The target is a bacterial GatB/YqeY domain-containing protein, and the binder is a helical minibinder of 83 residues.

Target sequence: MTFLERIQNDLTEAMKAREELRLSVLRMVKSALKNKEIEKIRPLDDAEALQIVQTLVKQRRESIEQFTKGGRVDLAEKETREIAILETYLPSAPGEAEMDSAIEAAIAETGANSPKQMGAVVKAARTHLPGKTIDGKALSDRVRERLSRMS

Starting binder: HSLSSSERIEIGLRELKKKLDKLMRQYKLISDDPEEVERIMKEVKKMKTFEEIEKYLRDEAPKDLYDFLEREILLYMVRYENQ

Backbone model:
């Protein structure tokens, strides 16, 4: 079952259950996926679909900041509930200790000792975090920081 | 020398309309009724306030189109009407 098929099935269930917010969020996911497929002129694979969902979460986090700054906590709370729905489609993020353990394993595996080798360490660390939603910038920053302390 | 409140609102309204036009063109590609979307795009261009745009789209547009546009409308209202 493709990611889009899963979204369509969940849309149908949300409609039957009259879950209005969930239905609204899933329609937005479906629209974003379809628009990207038109842009690319091909179906998306699962990794591309997950990246689109991550982008939708990020946009809502930015909206929360803006609504809160503007005194609209009610709107920020709605965005938070939408994020909770979107996150059910994403693998969990690694915890801080889990991230650090993966980086140490990657350094040992690669034999890296300087920031020049960051790319190899990042690639290796990802293999030690199977099935996790990884913030690539956060991983790269922690790897760079860790390698810098070795030189 | 600074822009008046009216001038800032007019700039924000113009920016919102550009953003909504782009979003509605994206929605039109997947819509079952692209002529309805085009009509809505033309009506939004005529409007003079953020509240007018928000109310029109909330009351008259298909629910899924309003949901697609709502965040941008509300962000602009917060940004330009609270200053």
């Amino acid at each position: 079952m493709t990611f889009l098929e899963r979204i369509q099935n969940d849309l149908t269930e949300a409609m039957k259950a009259r879950e209005e917010l969930r239905l609204s969020v899933l329609r937005m996911v479906k629209s974003a996926l379809k628009n990207k497929e038109i842009e690319k002129i091909r179906p998306l694979d699962d990794a591309e679909a997950l990246q689109i969902v991550q982008t939708l979460v990020k946009q809502r986090r930015e909206s929360i900041e803006q609504f809160t700054k503007g005194g609209r906590v009610d709107l920020a709370e709605k965005e938070t509930r939408e994020i909770a729905i979107l996150e059910t489609y994403l693998p969990s993020a690694p915890g801080e200790a889990e991230m650090d353990s993966a980086i140490e394993a990657a350094i040992a595996e690669t034999g890296a000792n300087s920031p020049k080798q960051m790319g190899a360490v990042v690639k290796a660390a990802r293999t030690h975090l199977p099935g996790k939603t990884i913030d690539g910038k956060a991983l790269s920053d922690r790897v760079r920081e860790r390698l810098s302390r070795m030189s | 020398h600074s822009l008046s409140s009216s001038e800032r609102i007019e700039i924000g309204l113009r920016e919102l309309k550009k953003k909504l036009d782009k979003l509605m063109r994206q929605y039109k590609l997947i819509s079952d009724d692209p002529e309805e979307v085009e009509r809505i795009m033309k009506e939004v261009k005529k409007m003079k306030t953020f509240e007018e745009i928000e109310k029109y789209l909330r009351d008259e547009a298909p629910k899924d189109l309003y949901d697609f546009l709502e965040r941008e409308i509300l962000l602009y209202m917060v940004r330009y009407e609270n200053q």

The site is mostly helical and spans two stretches of the target, Glu20 to Ile38 and Arg60 to Glu82. The binder meets it with its first and fourth helices. All structures and binding outcomes here come from computer prediction, and none has been measured experimentally.

What does R79I, in the binder's fourth helix, do to the starting design? Predicted binding is essentially unchanged. Arg79 has no lasting partner, whereas isoleucine rests against the target's Gln66. Elsewhere, binder Asp67 loses its hydrogen bond to target Ser24. The start remains the current lead.

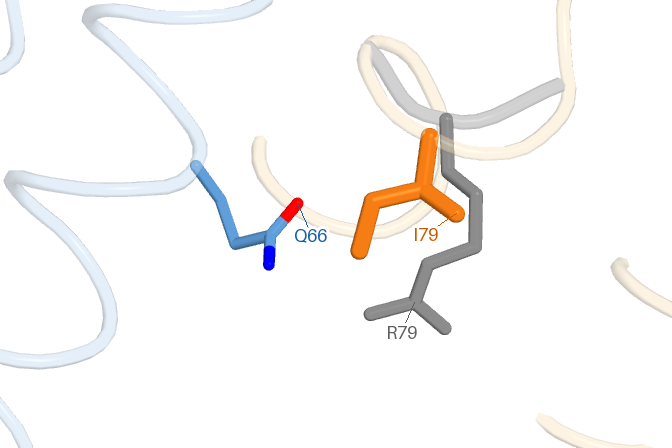
R79I beside target Gln66, with the old side chain in gray, the new one in orange and target residues in blue. Only one of the repeated predictions is pictured each time, with dashes for its possible hydrogen bonds; only those that persist from model to model count as bonds in the text.

How do Q26R, L29A, L75T and V78L fare together? The mutant is predicted to bind far worse. Shortening binder residue 29 nearly removes its contact with target Ile38, and Thr75 only grazes the Ser63 and Phe67 that leucine covered. Leu78 newly reaches target Arg72, while residue 26 stays marginal. Lost nonpolar packing is a likely cost, though no mutation is tested alone.

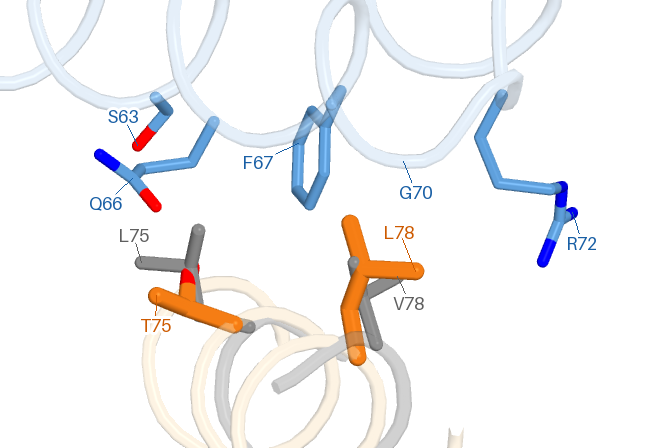
V78L and L75T with target Ser63, Gln66, Phe67, Gly70 and Arg72.

Does S31T, in a binder loop, matter? It ranks about level with the current lead. Neither serine nor threonine keeps a contact with the target, so the added methyl group has little to act on.

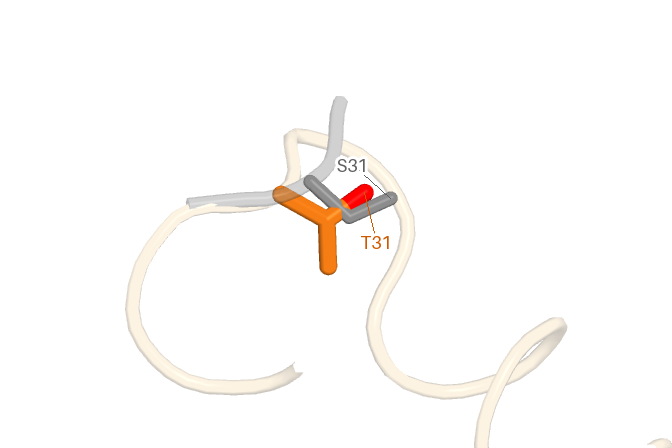
S31T, with no target residue near enough to be drawn.

What about L29F, I30K, D67N and L74Y? This set is expected to reduce affinity. Binder Phe29 loses leucine's hold on target Ile38, and Asn67 gives up the hydrogen bond to target Ser24. Lys30 and Tyr74 keep their predecessors' partners. A new salt bridge from binder Asp64 to target Arg27 apparently cannot compensate.

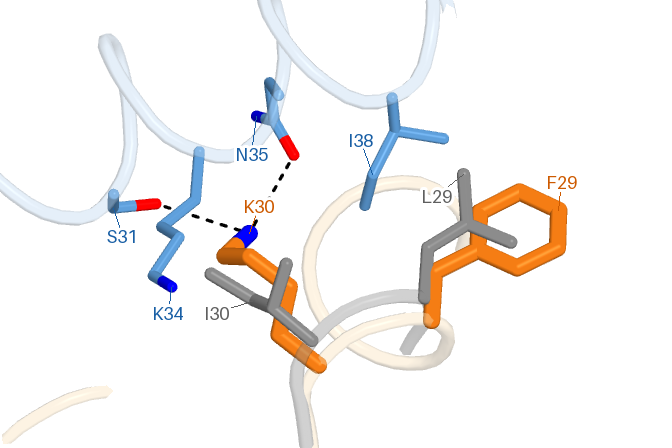
I30K and L29F with target Ser31, Lys34, Asn35 and Ile38.

Suppose the fourth helix takes R71Q, L74M, L75M and V78Q? The result is inferior by the score. Binder Gln71 hydrogen-bonds to target Arg60 and Ser63, but loses arginine's salt bridges to Glu79 and Glu82. Both methionines keep the leucines' partners, and Gln78 bonds to the backbone of target Gln66. The binder also shifts, so the missing charge pairs are only one possible cause.

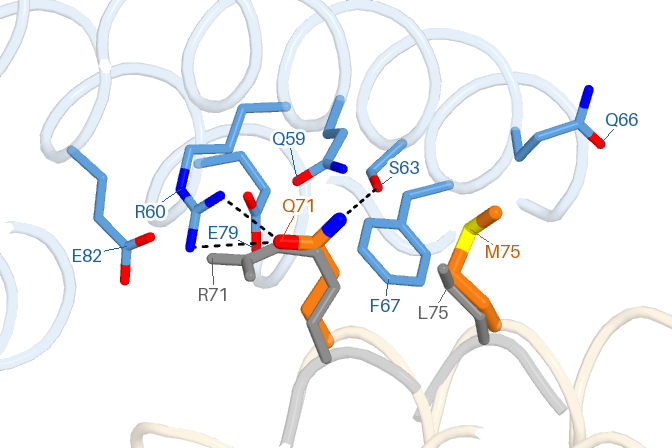
R71Q and L75M with target Arg60, Ser63, Gln66, Phe67, Glu79 and Glu82.

What follows from L74A alone? It is predicted to strengthen binding, and this mutant becomes the current lead. Alanine still touches the target's Phe67 but no longer its Leu75. Binder Gln26 gains a hydrogen bond to target Ser31 and contact with Asn35, while binder Asp67 and Arg71 release target Ser24 and Ser63, respectively. The smaller side chain may let the binder settle with its first helix better engaged.

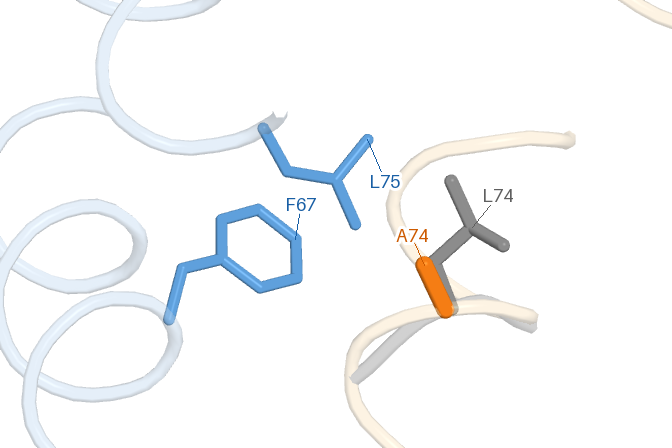
L74A with target Phe67 and Leu75.

And A74H, at the same position? It ranks lower than the current lead. Histidine reaches the target's Leu75 again, while binder Gln26 loses target Ser31, and target Lys34 exchanges binder Leu29 for Ile30. This fits the idea that bulk here unsettles the first helix.

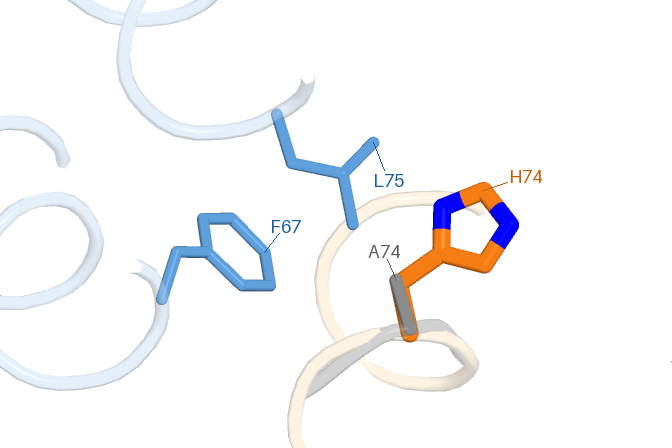
A74H with target Phe67 and Leu75.

Where do L29I, F68L, R71T and L75F take the design? They are predicted to weaken binding severely. In the current lead, binder Leu29 lies against target Lys34, Asn35 and Ile38, Phe68 against Met28 and Ser31, and Leu75 against Ser63, Gln66 and Phe67, while Arg71 supplies salt bridges. The mutant alters all of these and cannot be placed reliably, so its contacts are unknown.

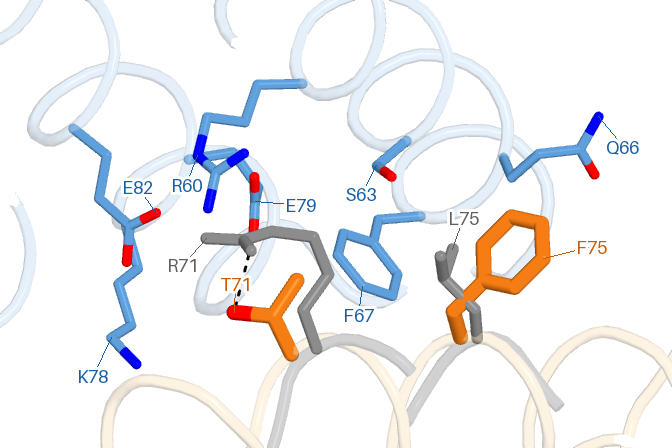
R71T and L75F with target Arg60, Ser63, Gln66, Phe67, Glu79 and Glu82.

What happens with I30M, E70L, V78A and R79L? This mutant ranks far lower, and its position on the target is uncertain. Leucines can make neither binder Glu70's salt bridge to target Lys78 nor Arg79's hydrogen bond to target Gln66, which is present in the current lead. The mutations also disturb side chains lying against target Ser31 and Phe67. Any of these could contribute.

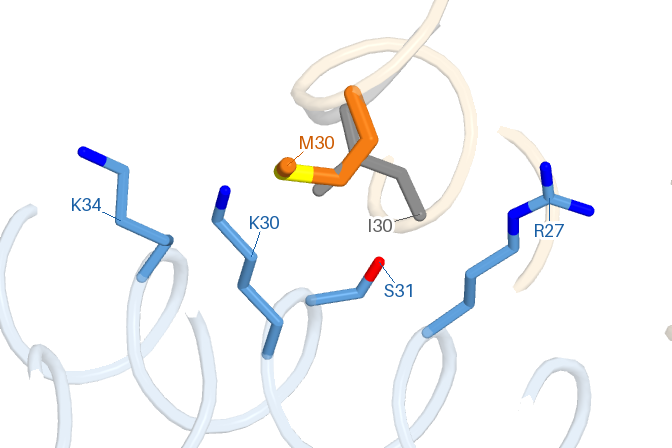
I30M with target Arg27, Lys30, Ser31 and Lys34.

How does the set Q26M, K28M, F68M and N82G compare? It is expected to reduce affinity sharply. Binder Met26 touches target Ala32 and Asn35 and bonds to Ser31 through its backbone. Met68 retains target Met28 but loses the aromatic ring's contact with Ser31. Binder positions 28 and 82 had little contact to lose. The missing ring is a suspect, but these modest changes do not fully explain so large a drop.

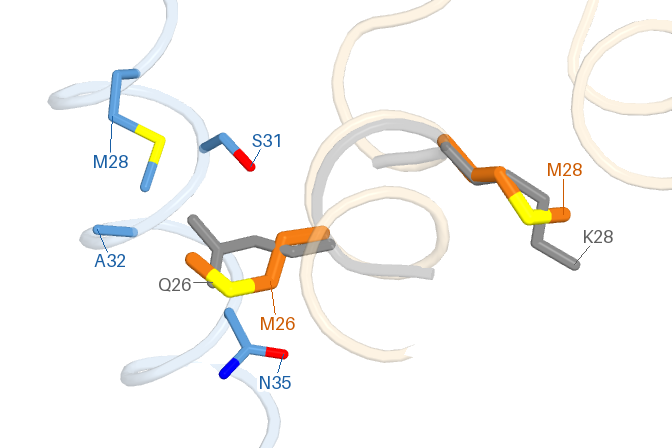
Q26M and K28M with target Met28, Ser31, Ala32 and Asn35.

What if Q26M comes with D21E, D64S and D67Q? This combination is expected to enhance affinity and becomes the current lead. Binder Met26 trades glutamine's hydrogen bond to target Ser31 for nonpolar contact with Ala32, keeping Asn35. Ser64 stays against target Arg27 without aspartate's salt bridge, Gln67 only brushes the target, and Glu21 has no partner. Removing negative charge near target Glu20 may help, but the credit belongs to the set.

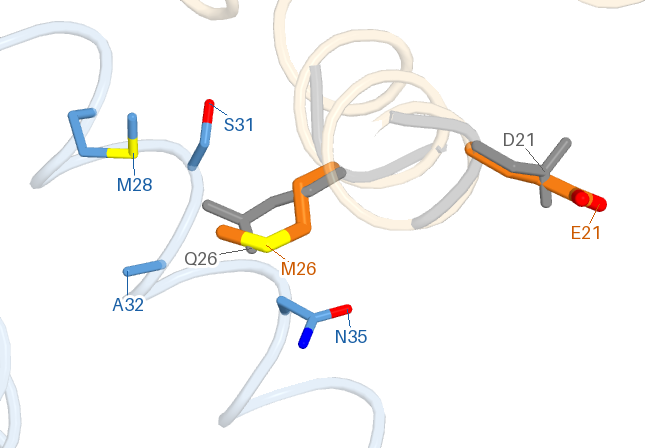
Q26M and D21E with target Met28, Ser31, Ala32 and Asn35.

Does L23I, in the first helix, make a difference? The ranking hardly moves. Neither isomer holds on to the target, and a new contact between binder Phe68 and target Arg27 brings no clear benefit.

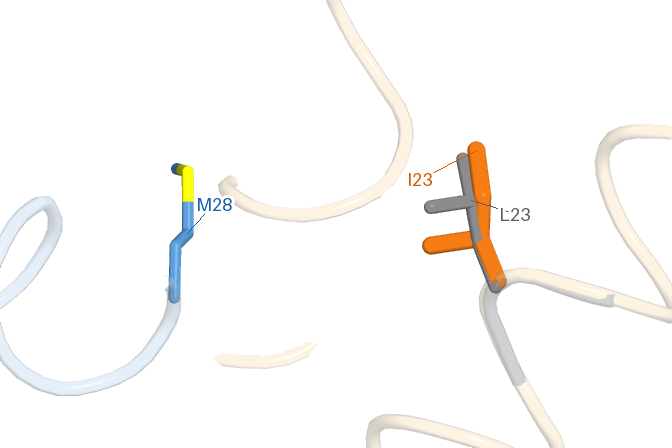
L23I near target Met28.

What comes of E54D, A74N, Y76F and R79I? Predicted affinity stays about the same. Binder residues 54 and 76 remain off the interface, and Ile79 replaces the hydrogen bond to target Gln66 with packing. Asn74 touches the target's Phe67 and Leu75, so reaching that leucine is not necessarily harmful.

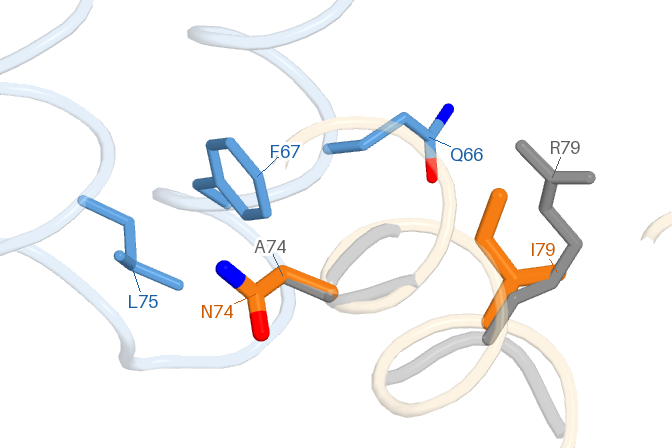
A74N and R79I with target Gln66, Phe67 and Leu75.

How are L29I, I30L, F68Y and L75M received? The mutant is predicted to bind worse. Binder Ile29 loses target Lys34, Leu30 moves from Arg27 toward Lys34, and Met26 leaves Ala32. New hydrogen bonds form, including one from Tyr68 to target Ser31 and a backbone bond between Met75 and target Gln66. Close fit may matter more here than added polar contacts.

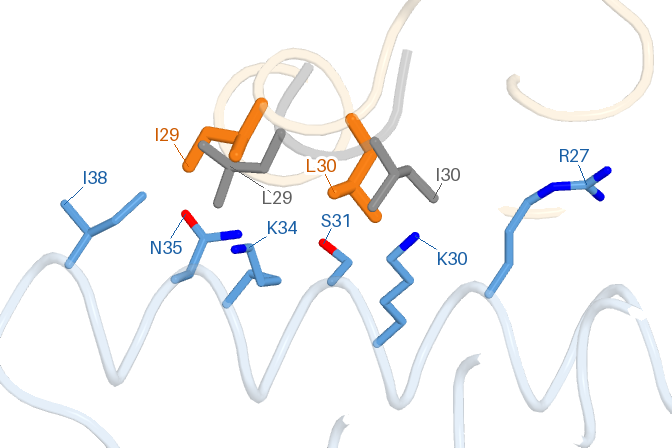
I30L and L29I with target Arg27, Lys30, Ser31, Lys34, Asn35 and Ile38.

What is the effect of K28M, K42E, E60N and A74D? The mutant is neither superior nor inferior by the score. The first three positions make no lasting contact with the target. Binder Asp74, like asparagine, touches the target's Phe67 and Leu75, suggesting that a compact polar residue can fit.

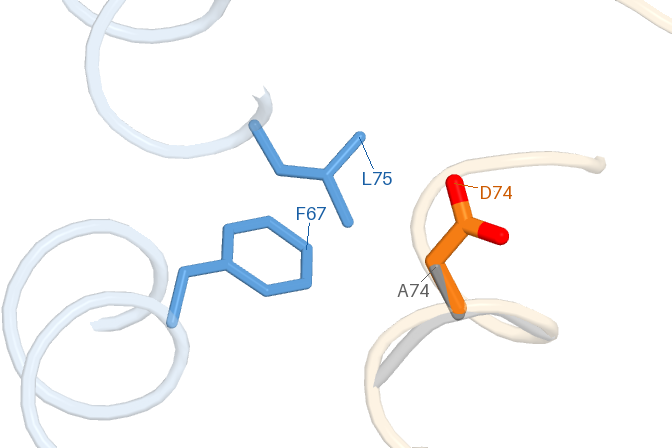
A74D with target Phe67 and Leu75.

What does F68Q do by itself? It is predicted to weaken binding. Glutamine hydrogen-bonds to the backbone of target Ser24 and Met28 and still touches Met28, but loses Ser31. A broad nonpolar ring probably suits the methionine surface better than an amide, which must shed water to bond.

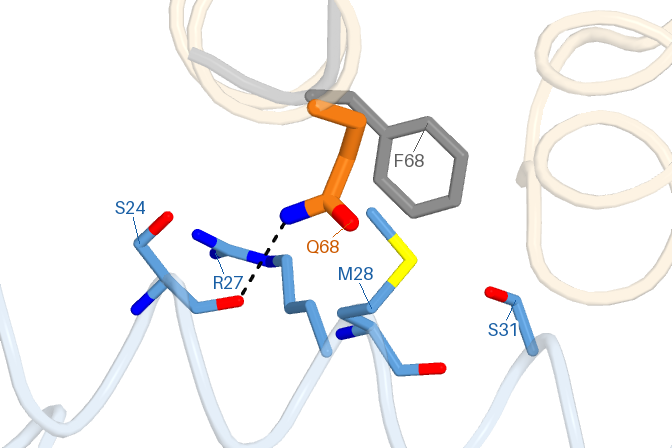
F68Q with target Ser24, Arg27, Met28 and Ser31.

The best design carries L74A together with D21E, Q26M, D64S and D67Q. It ranks far higher than the start, and its interface is predicted with confidence.

Final binder: HSLSSSERIEIGLRELKKKLEKLMRMYKLISDDPEEVERIMKEVKKMKTFEEIEKYLRDEAPKSLYQFLEREIALYMVRYENQ

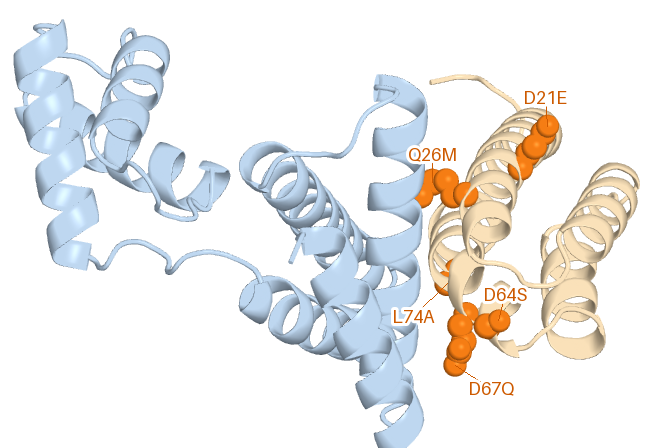
The final complex, with the target in pale blue, the binder in pale orange and side chains that differ from the start as orange spheres.

For this target, the predictions favor nonpolar packing flanked by charge pairs. Binder Met26, Leu29 and Ile30 cover the target from Arg27 to Ile38, Phe68 lies on target Met28 and Ser31, and binder Leu75 and Val78 meet target Phe67. Binder Lys63, Glu70 and Arg71 pair with target Glu20, Lys78 and Glu79/Glu82, respectively.

Single mutations give the firmest guidance, favoring a small side chain at binder position 74 and phenylalanine over glutamine at 68. Combined mutations suggest keeping the leucines at 29 and 75 and the charges at 70 and 71, while position 79 accepts arginine or isoleucine. The predictions discourage bulk at 74, reshaping several contact residues at once, and giving up close packing merely to add hydrogen bonds.